Interviewer: What is the starting design, and how does it sit on its target?

Designer: It is a 112-residue nanobody, modelled against a strand-rich face of a DUF6984 family protein from Adhaeribacter.

Target sequence: MEKRQLKPEEIKLIEKLLHDKPEAKKLLPQLRTVQVEELPDGGMGSLRFAGSNSPERRLGKEIAAQIGHDVDKVPITVSLRIDNFGDLYELDFWKVNFSPIRQLPEFK

Starting nanobody: EVQLVESGGGLVQAGGSLRLSCVASGITHDLMLPAWYRQPPGNERDWVATIFEDLTFDADSVKGRFTVSRDNAKNTLYLQMNSLEPEDTATYYCWDYYNKIWGQGTLVTVSS

A model of the two together, with the target as the first chain:
Amino acid sequence: MEKRQLKPEEIKLIEKLLHDKPEAKKLLPQLRTVQVEELPDGGMGSLRFAGSNSPERRLGKEIAAQIGHDVDKVPITVSLRIDNFGDLYELDFWKVNFSPIRQLPEFK
Amino acid sequence: EVQLVESGGGLVQAGGSLRLSCVASGITHDLMLPAWYRQPPGNERDWVATIFEDLTFDADSVKGRFTVSRDNAKNTLYLQMNSLEPEDTATYYCWDYYNKIWGQGTLVTVSS
Repeated sequence: MEKRQLKPEEIKLIEKLLHDKPEAKKLLPQLRTVQVEELPDGGMGSLRFAGSNSPERRLGKEIAAQIGHDVDKVPITVSLRIDNFGDLYELDFWKVNFSPIRQLPEFK
Repeated sequence: EVQLVESGGGLVQAGGSLRLSCVASGITHDLMLPAWYRQPPGNERDWVATIFEDLTFDADSVKGRFTVSRDNAKNTLYLQMNSLEPEDTATYYCWDYYNKIWGQGTLVTVSS
């Protein structure tokens, strides 16, 4: 998988997820420069963030989650996860019928 | 390790009710993103219902008949199934999205 920067719509989504989160101060500045890889998740669009090269790097915790709908009315959950060093690890999409996401969900 | 164990399935007449339970153990995250799925005989596994915080979502095929709920103190997810139809016959599975694991399933058979 080729690494890339976040798309504008992905940045907007993450900014909404981080709204009022204590982690926002550390993580928001990273969004414009961090690199991601698209995960092979059947078109749901989940992203793995580049981070520490340490062999100790692992999933730490989920810091934000939200649920919305795709254009076909099927629910989509979105989870933002950090690694054990406190850096962005994964933006994870789960569409409940496991079909590809057609449009990134919006939250209120 | 995280485990999901479903129970409450069985044989029931059409029009009847059942309450399924899914007990989660070994949860290491503050939020469990659970859902119910079902697999009718010879068919693919279909989404039934999910609960996110206080919001519930259900498939059109079960809307108004099935109610998903949870008891956080017991780490238990429930599915109240009312007005059961033969088409509801399936193995019902609990899913934990955070850990990407399925339970073993509980069989529900609805006789006409």

Numbering runs sequentially along each chain, with no antibody scheme. The structures are computed, and every change in binding reflects how a structure prediction model rates the interface, with nothing measured.

The binder's A35, Y37, W47, W95, Y97 and W102 gather around the target's W94, V96 and F98. Nearby, the binder's CDR2 lays F52 and F57 over a stretch that includes the target's I67.

Interviewer: Take L to I at position 31 in CDR1, where the leucine has no steady hold on the target. What happens?

Designer: The variant ranks about the same, so the starting design remains the current lead. Isoleucine makes no steady contact either, though the binder's L33 now rests on the target's T77. A similar side chain away from the interface probably matters little.

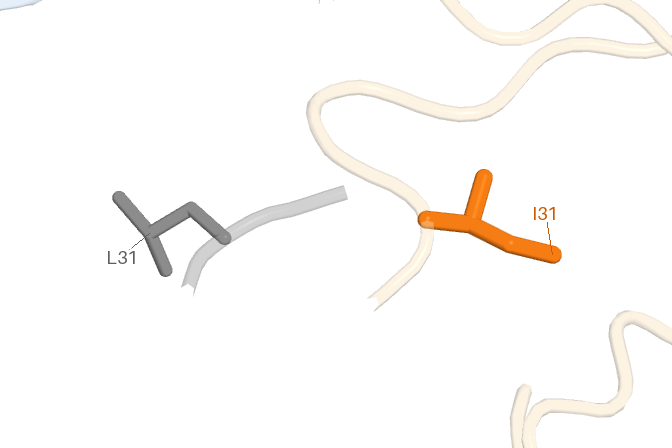
L to I at position 31, old binder overlaid on the new pose, with the old side chain gray, the new one orange and no target residue (blue in other close-ups) near enough to draw. The close-ups each come from a single predicted structure, whose polar contacts are dashed; only those that persist from model to model count as bonds in the text.

Interviewer: What about W to M at position 95 with K to N at position 100, both in CDR3? The tryptophan lies against the target's W94 and F98, while the lysine has no regular partner.

Designer: That variant ranks far lower, and the model cannot place it with confidence. Losing a broad ring from an aromatic cluster is a plausible cause, but the edits come together, so neither can be singled out.

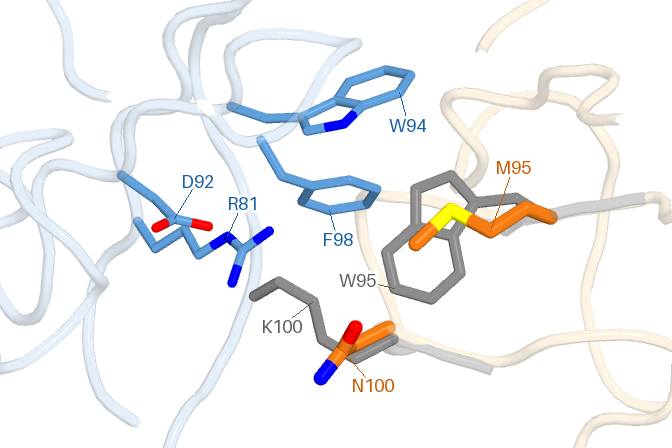
W to M at position 95 and K to N at position 100, overlaid on the earlier pose, with target R81, D92, W94 and F98.

Interviewer: The binder's F52 covers the target's A65, Q66 and I67. How does F to N at position 52 fare?

Designer: It is a poorer predicted binder, with no reliable pose. A small polar amide probably cannot replace the ring's nonpolar surface.

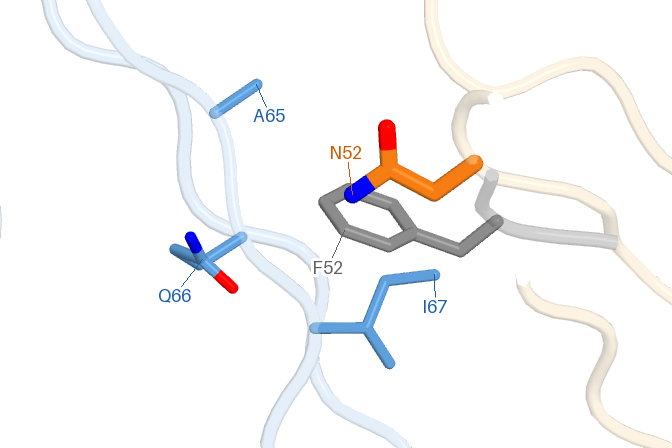
F to N at position 52, with target A65, Q66 and I67.

Interviewer: Consider A to F at position 35 with K to N at position 100. The alanine touches the target's W94, and the lysine has no steady contact.

Designer: By the model, this variant is far less likely to bind, and its placement is uncertain. A phenyl ring may not fit where a methyl group meets W94. However, both paired variants so far share the edit at 100, which could also be responsible.

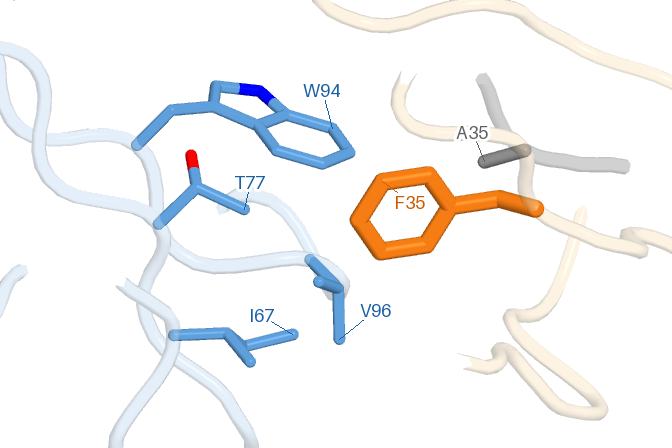
A to F at position 35, with target I67, T77, W94 and V96.

Interviewer: And F to Y at position 52, keeping a ring where the binder meets target A65, Q66 and I67?

Designer: It ranks far lower, again without a trustworthy pose. The only addition is a hydroxyl, so the site may lack room or a good partner for it.

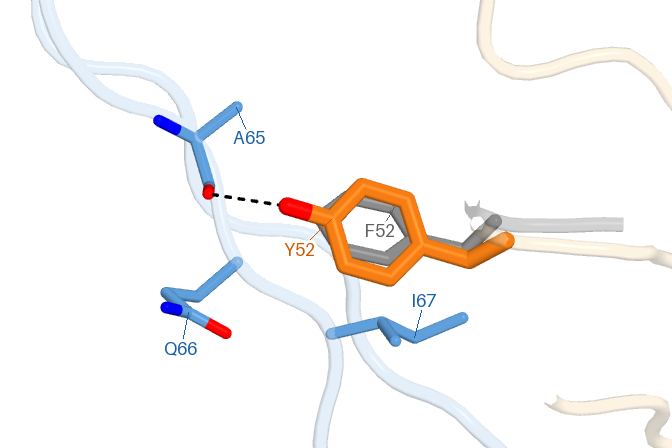
F to Y at position 52, beside target A65, Q66 and I67.

Interviewer: The binder's L33 in CDR1 only grazes the target's W94. What does L to Q at position 33 do?

Designer: It gives a far better predicted binder, which becomes the current lead. Glutamine hydrogen-bonds to the target's T77 and R81 and settles against W94. Its amide can both donate and accept hydrogen bonds, which likely suits this polar patch better than leucine does.

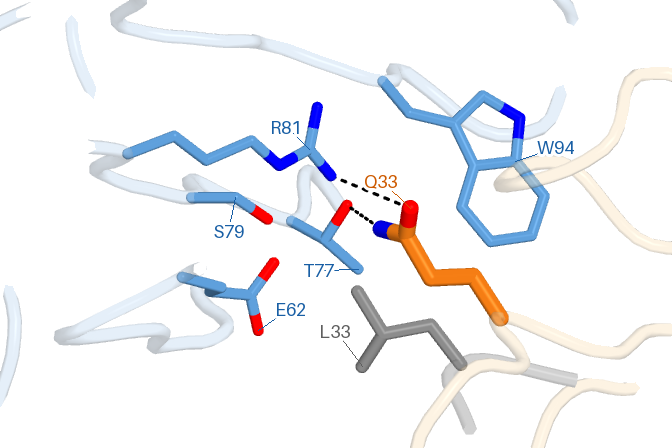
L to Q at position 33, with target E62, T77, S79, R81 and W94.

Interviewer: How about F to R at position 57, where the ring sits on the target's I67, H69 and P75?

Designer: The variant falls far below the current lead in rank. Arginine touches I67 and hydrogen-bonds to its backbone, but lets go of H69 and P75. The binder's E53 also ends up near the target's like-charged E62. A flexible, charged chain seems a poor substitute for a flat ring here.

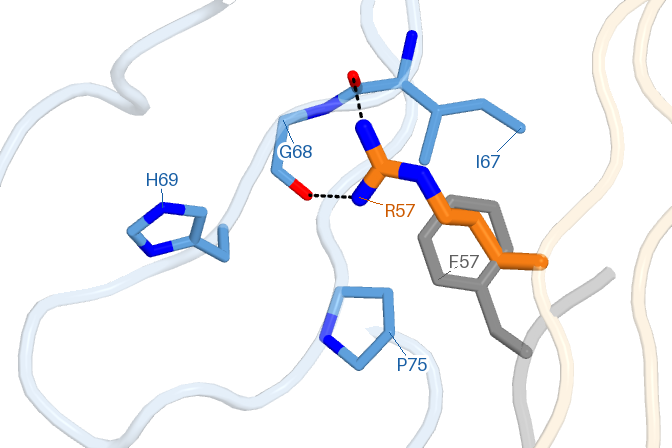
F to R at position 57, with target I67, G68, H69 and P75.

Interviewer: In CDR3, Y97 hydrogen-bonds to the target's D92 and the backbone of F93, and presses on D92, W94 and F98. What comes of Y to E at position 97?

Designer: It ranks higher and takes over as the current lead. Glutamate still lies against D92 and W94, but loses those hydrogen bonds and puts a negative charge beside D92, so its own contacts don't explain the gain. Elsewhere, the binder's Q33 bonds to the target's S79, and the binder's Y98 reaches target L59 and K61. Removing the ring may let the loop settle differently.

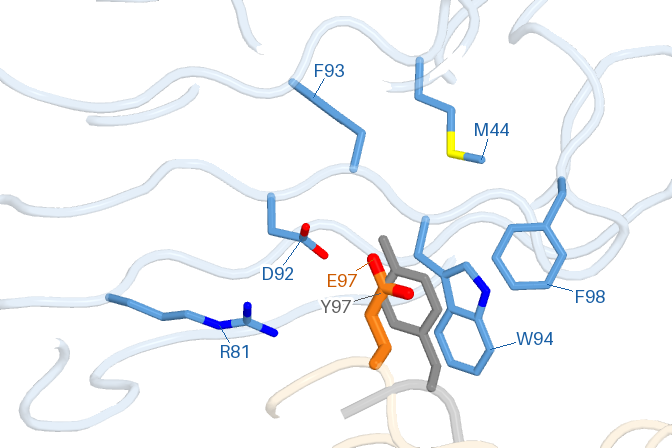
Y to E at position 97, with target M44, R81, D92, F93, W94 and F98.

Interviewer: With Q33 and E97 in the binder, F57 still covers target I67, H69 and P75. What does F to R at position 57 do now?

Designer: Predicted binding is much poorer here too. Arginine keeps I67 and P75 but misses H69, and the binder's Y98 leaves the target's K61. Seeing this on both backgrounds strengthens the case for the ring.

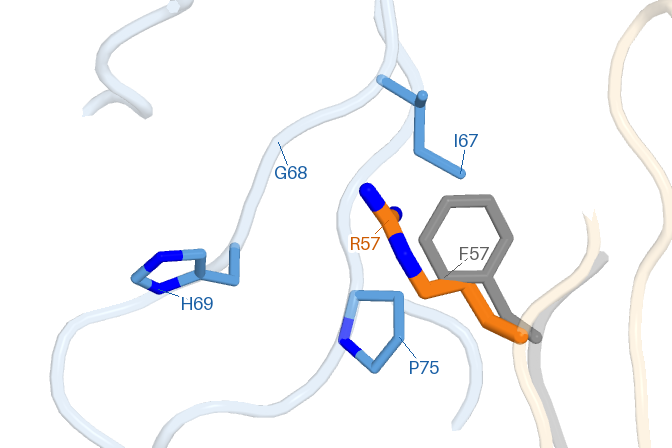
F to R at position 57 on the updated lead, with target I67, G68, H69 and P75.

Interviewer: The binder's T50 in CDR2 just brushes the target's W94 and V96. What about T to E at position 50?

Designer: The model makes it far less likely to bind. Glutamate leans on W94, while the binder's F57 loses target H69 and P75, and its Y98 loses K61. A longer, charged side chain in these nonpolar surroundings is probably costly to bury and may displace its neighbors.

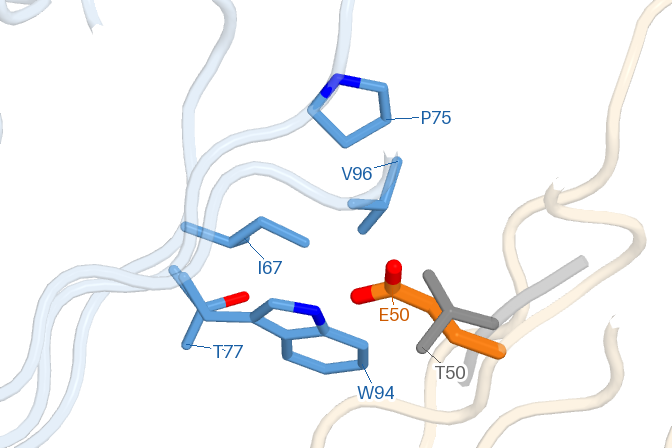
T to E at position 50, with target I67, P75, T77, W94 and V96.

Interviewer: In the current lead, F52 spans target A65, Q66, I67 and T77. How does F to I at position 52 compare?

Designer: It ranks much lower. Isoleucine retains only T77, and the binder's Y98 again loses the target's K61. Being hydrophobic seems insufficient without the ring's reach and shape.

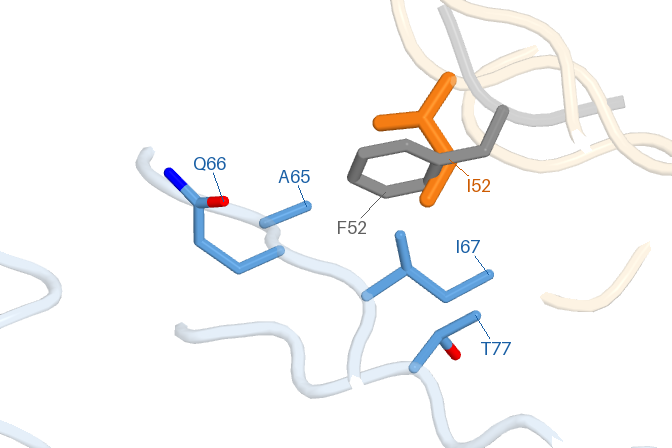
F to I at position 52, with target A65, Q66, I67 and T77.

Interviewer: And F to L at position 52, replacing that same ring?

Designer: This too is a far poorer predicted binder. Leucine holds only the target's I67, and the binder's Q33 gaining a hydrogen bond to target E62 apparently does not compensate.

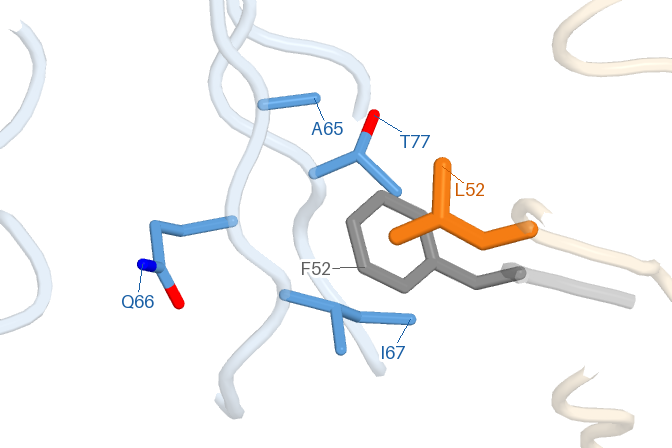
F to L at position 52, with target A65, Q66, I67 and T77.

Interviewer: The binder's P34 in CDR1 hardly meets the target's W94. What follows from P to V at position 34?

Designer: The ranking is essentially unchanged, and the current lead stays. Valine is just as peripheral. Some neighboring contacts shift, but the backbone restraint of proline appears dispensable.

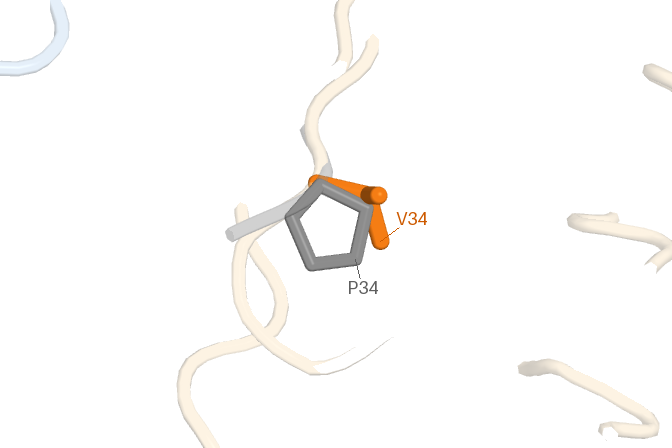
P to V at position 34, with no target residue close enough to draw.

Interviewer: Suppose F to L at position 52 comes with F to I at position 57. One ring covers target A65, Q66, I67 and T77, the other I67, H69 and P75.

Designer: The pair ranks lower. Leucine keeps the ring's partners this time, while isoleucine misses H69. The binder's Y98 loses target K61, and its E53 approaches target E62. Smaller aliphatic groups may fill the patch less well, though the contacts don't show why the drop is milder than with leucine alone.

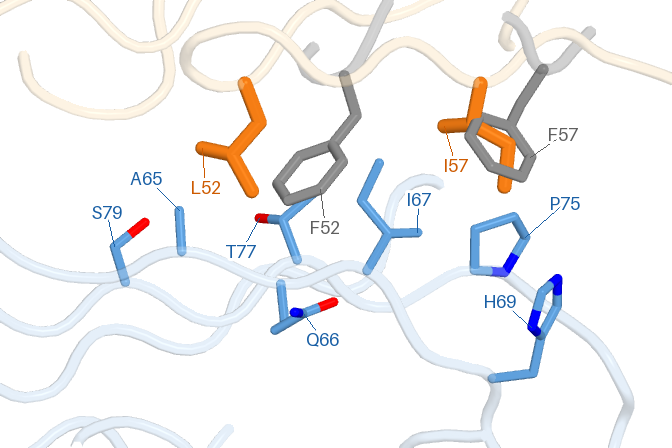
F to L at position 52 and F to I at position 57, with target A65, Q66, I67, H69, P75, T77 and S79.

Interviewer: What about A to P at position 35 with F to L at position 52? The alanine sits on target W94, and the ring on its usual patch from A65 to T77.

Designer: That variant is less likely to bind, by the model. Both new residues keep their predecessors' partners, but the binder's F57 slips off target H69 and P75, and its Y37 no longer rests on V96. The cost may lie in that shifted fit, and proline's own share is unclear.

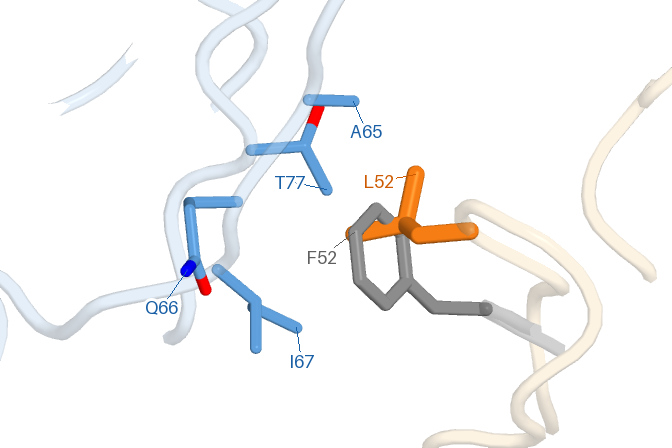
F to L at position 52, from the paired variant, with target A65, Q66, I67 and T77.

Interviewer: Now take P to D at position 34 with E to Y at position 53. The proline skims the target's W94, and the glutamate skims its A65.

Designer: This is a better predicted binder, and it becomes the current lead with both edits. Tyrosine rests on A65 and hydrogen-bonds to the target's E62, which the binder's Q33 also reaches. Aspartate stays at the margin. Replacing an acid near E62 with a hydrogen-bond donor is a plausible benefit, but no variant isolates either edit.

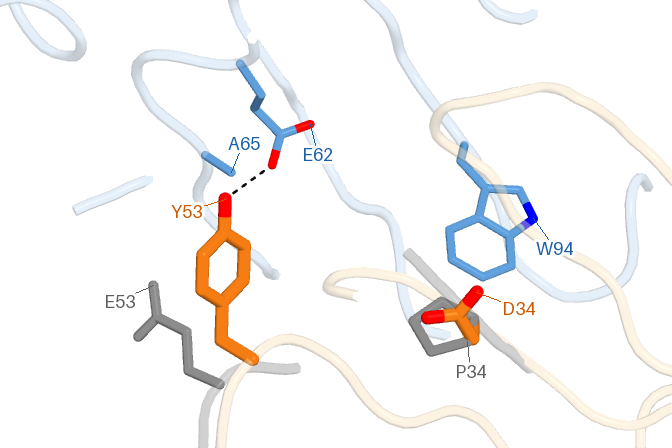
E to Y at position 53 and P to D at position 34, with target E62, A65 and W94.

Interviewer: The binder's Q33 now bonds to target E62, T77 and S79 and touches W94. What does Q to A at position 33 do?

Designer: The variant ranks below the current lead. Alanine keeps W94 but cannot make those hydrogen bonds, and the binder's Y98 loses its bond to the backbone of target K61. That supports the amide as the useful feature.

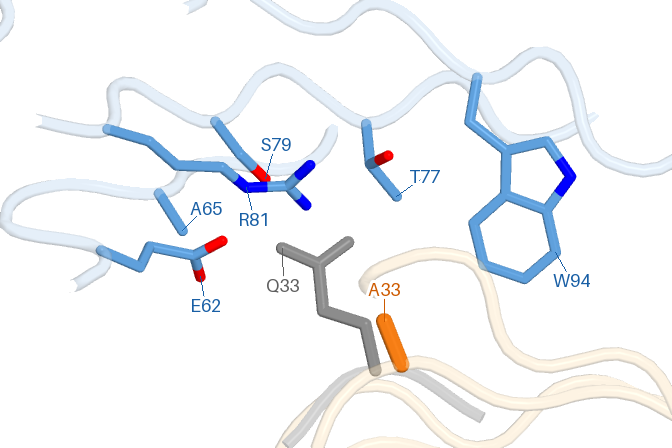
Q to A at position 33, with target E62, A65, T77, S79, R81 and W94.

Interviewer: And D to E at position 34 with F to Y at position 52? The aspartate scarcely reaches target W94, while the ring covers A65, Q66, I67 and T77.

Designer: Together they make a poorer predicted binder. Glutamate remains peripheral. Tyrosine bonds to the backbone of Q66 and keeps I67 and T77, but loses A65. The binder's Q33 trades target T77 for R81, and its F57 leaves H69. Accommodating the hydroxyl may disturb the fit, consistent with the earlier tyrosine variant, though the edit at 34 could contribute.

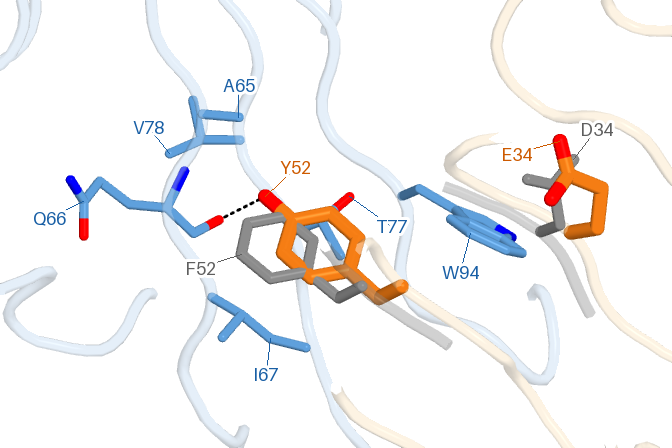
F to Y at position 52 and D to E at position 34, with target A65, Q66, I67, T77, V78 and W94.

Interviewer: Which design comes out best overall?

Designer: The one carrying L to Q at position 33, P to D at position 34, E to Y at position 53 and Y to E at position 97. It ranks far above the start, and its predicted interface is confident.

Final nanobody: EVQLVESGGGLVQAGGSLRLSCVASGITHDLMQDAWYRQPPGNERDWVATIFYDLTFDADSVKGRFTVSRDNAKNTLYLQMNSLEPEDTATYYCWDEYNKIWGQGTLVTVSS

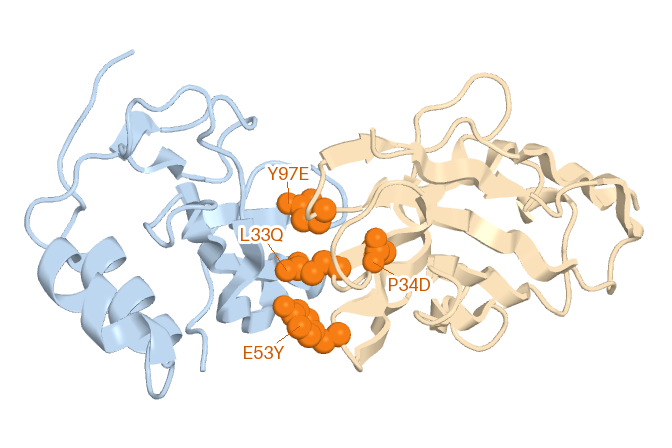
The final complex, with the target pale blue, the binder pale orange and the side chains that differ from the start as orange spheres.

Interviewer: What does this target want from a binder?

Designer: The predictions favor phenylalanine at binder positions 52 and 57, covering the patch around the target's I67, and glutamine at 33, bonding to target E62, T77 and S79. Binder Y37, W47, W95 and W102 form an aromatic surround for target W94, V96 and F98, with small A35 and T50 alongside, though most of that group is never edited alone.

At the edges, the best design has binder Y53 bonding to target E62, Y98 lying along target L59 to E62, and K100 forming salt bridges with target E90 and D92. Glutamate is favored over tyrosine at 97, possibly indirectly, while 31 and 34 look tolerant. The predictions argue against glutamate at 50, arginine at 57 and every replacement tried at 52, even tyrosine. More tentatively, they discourage bulk at 35 and removing W95 or K100.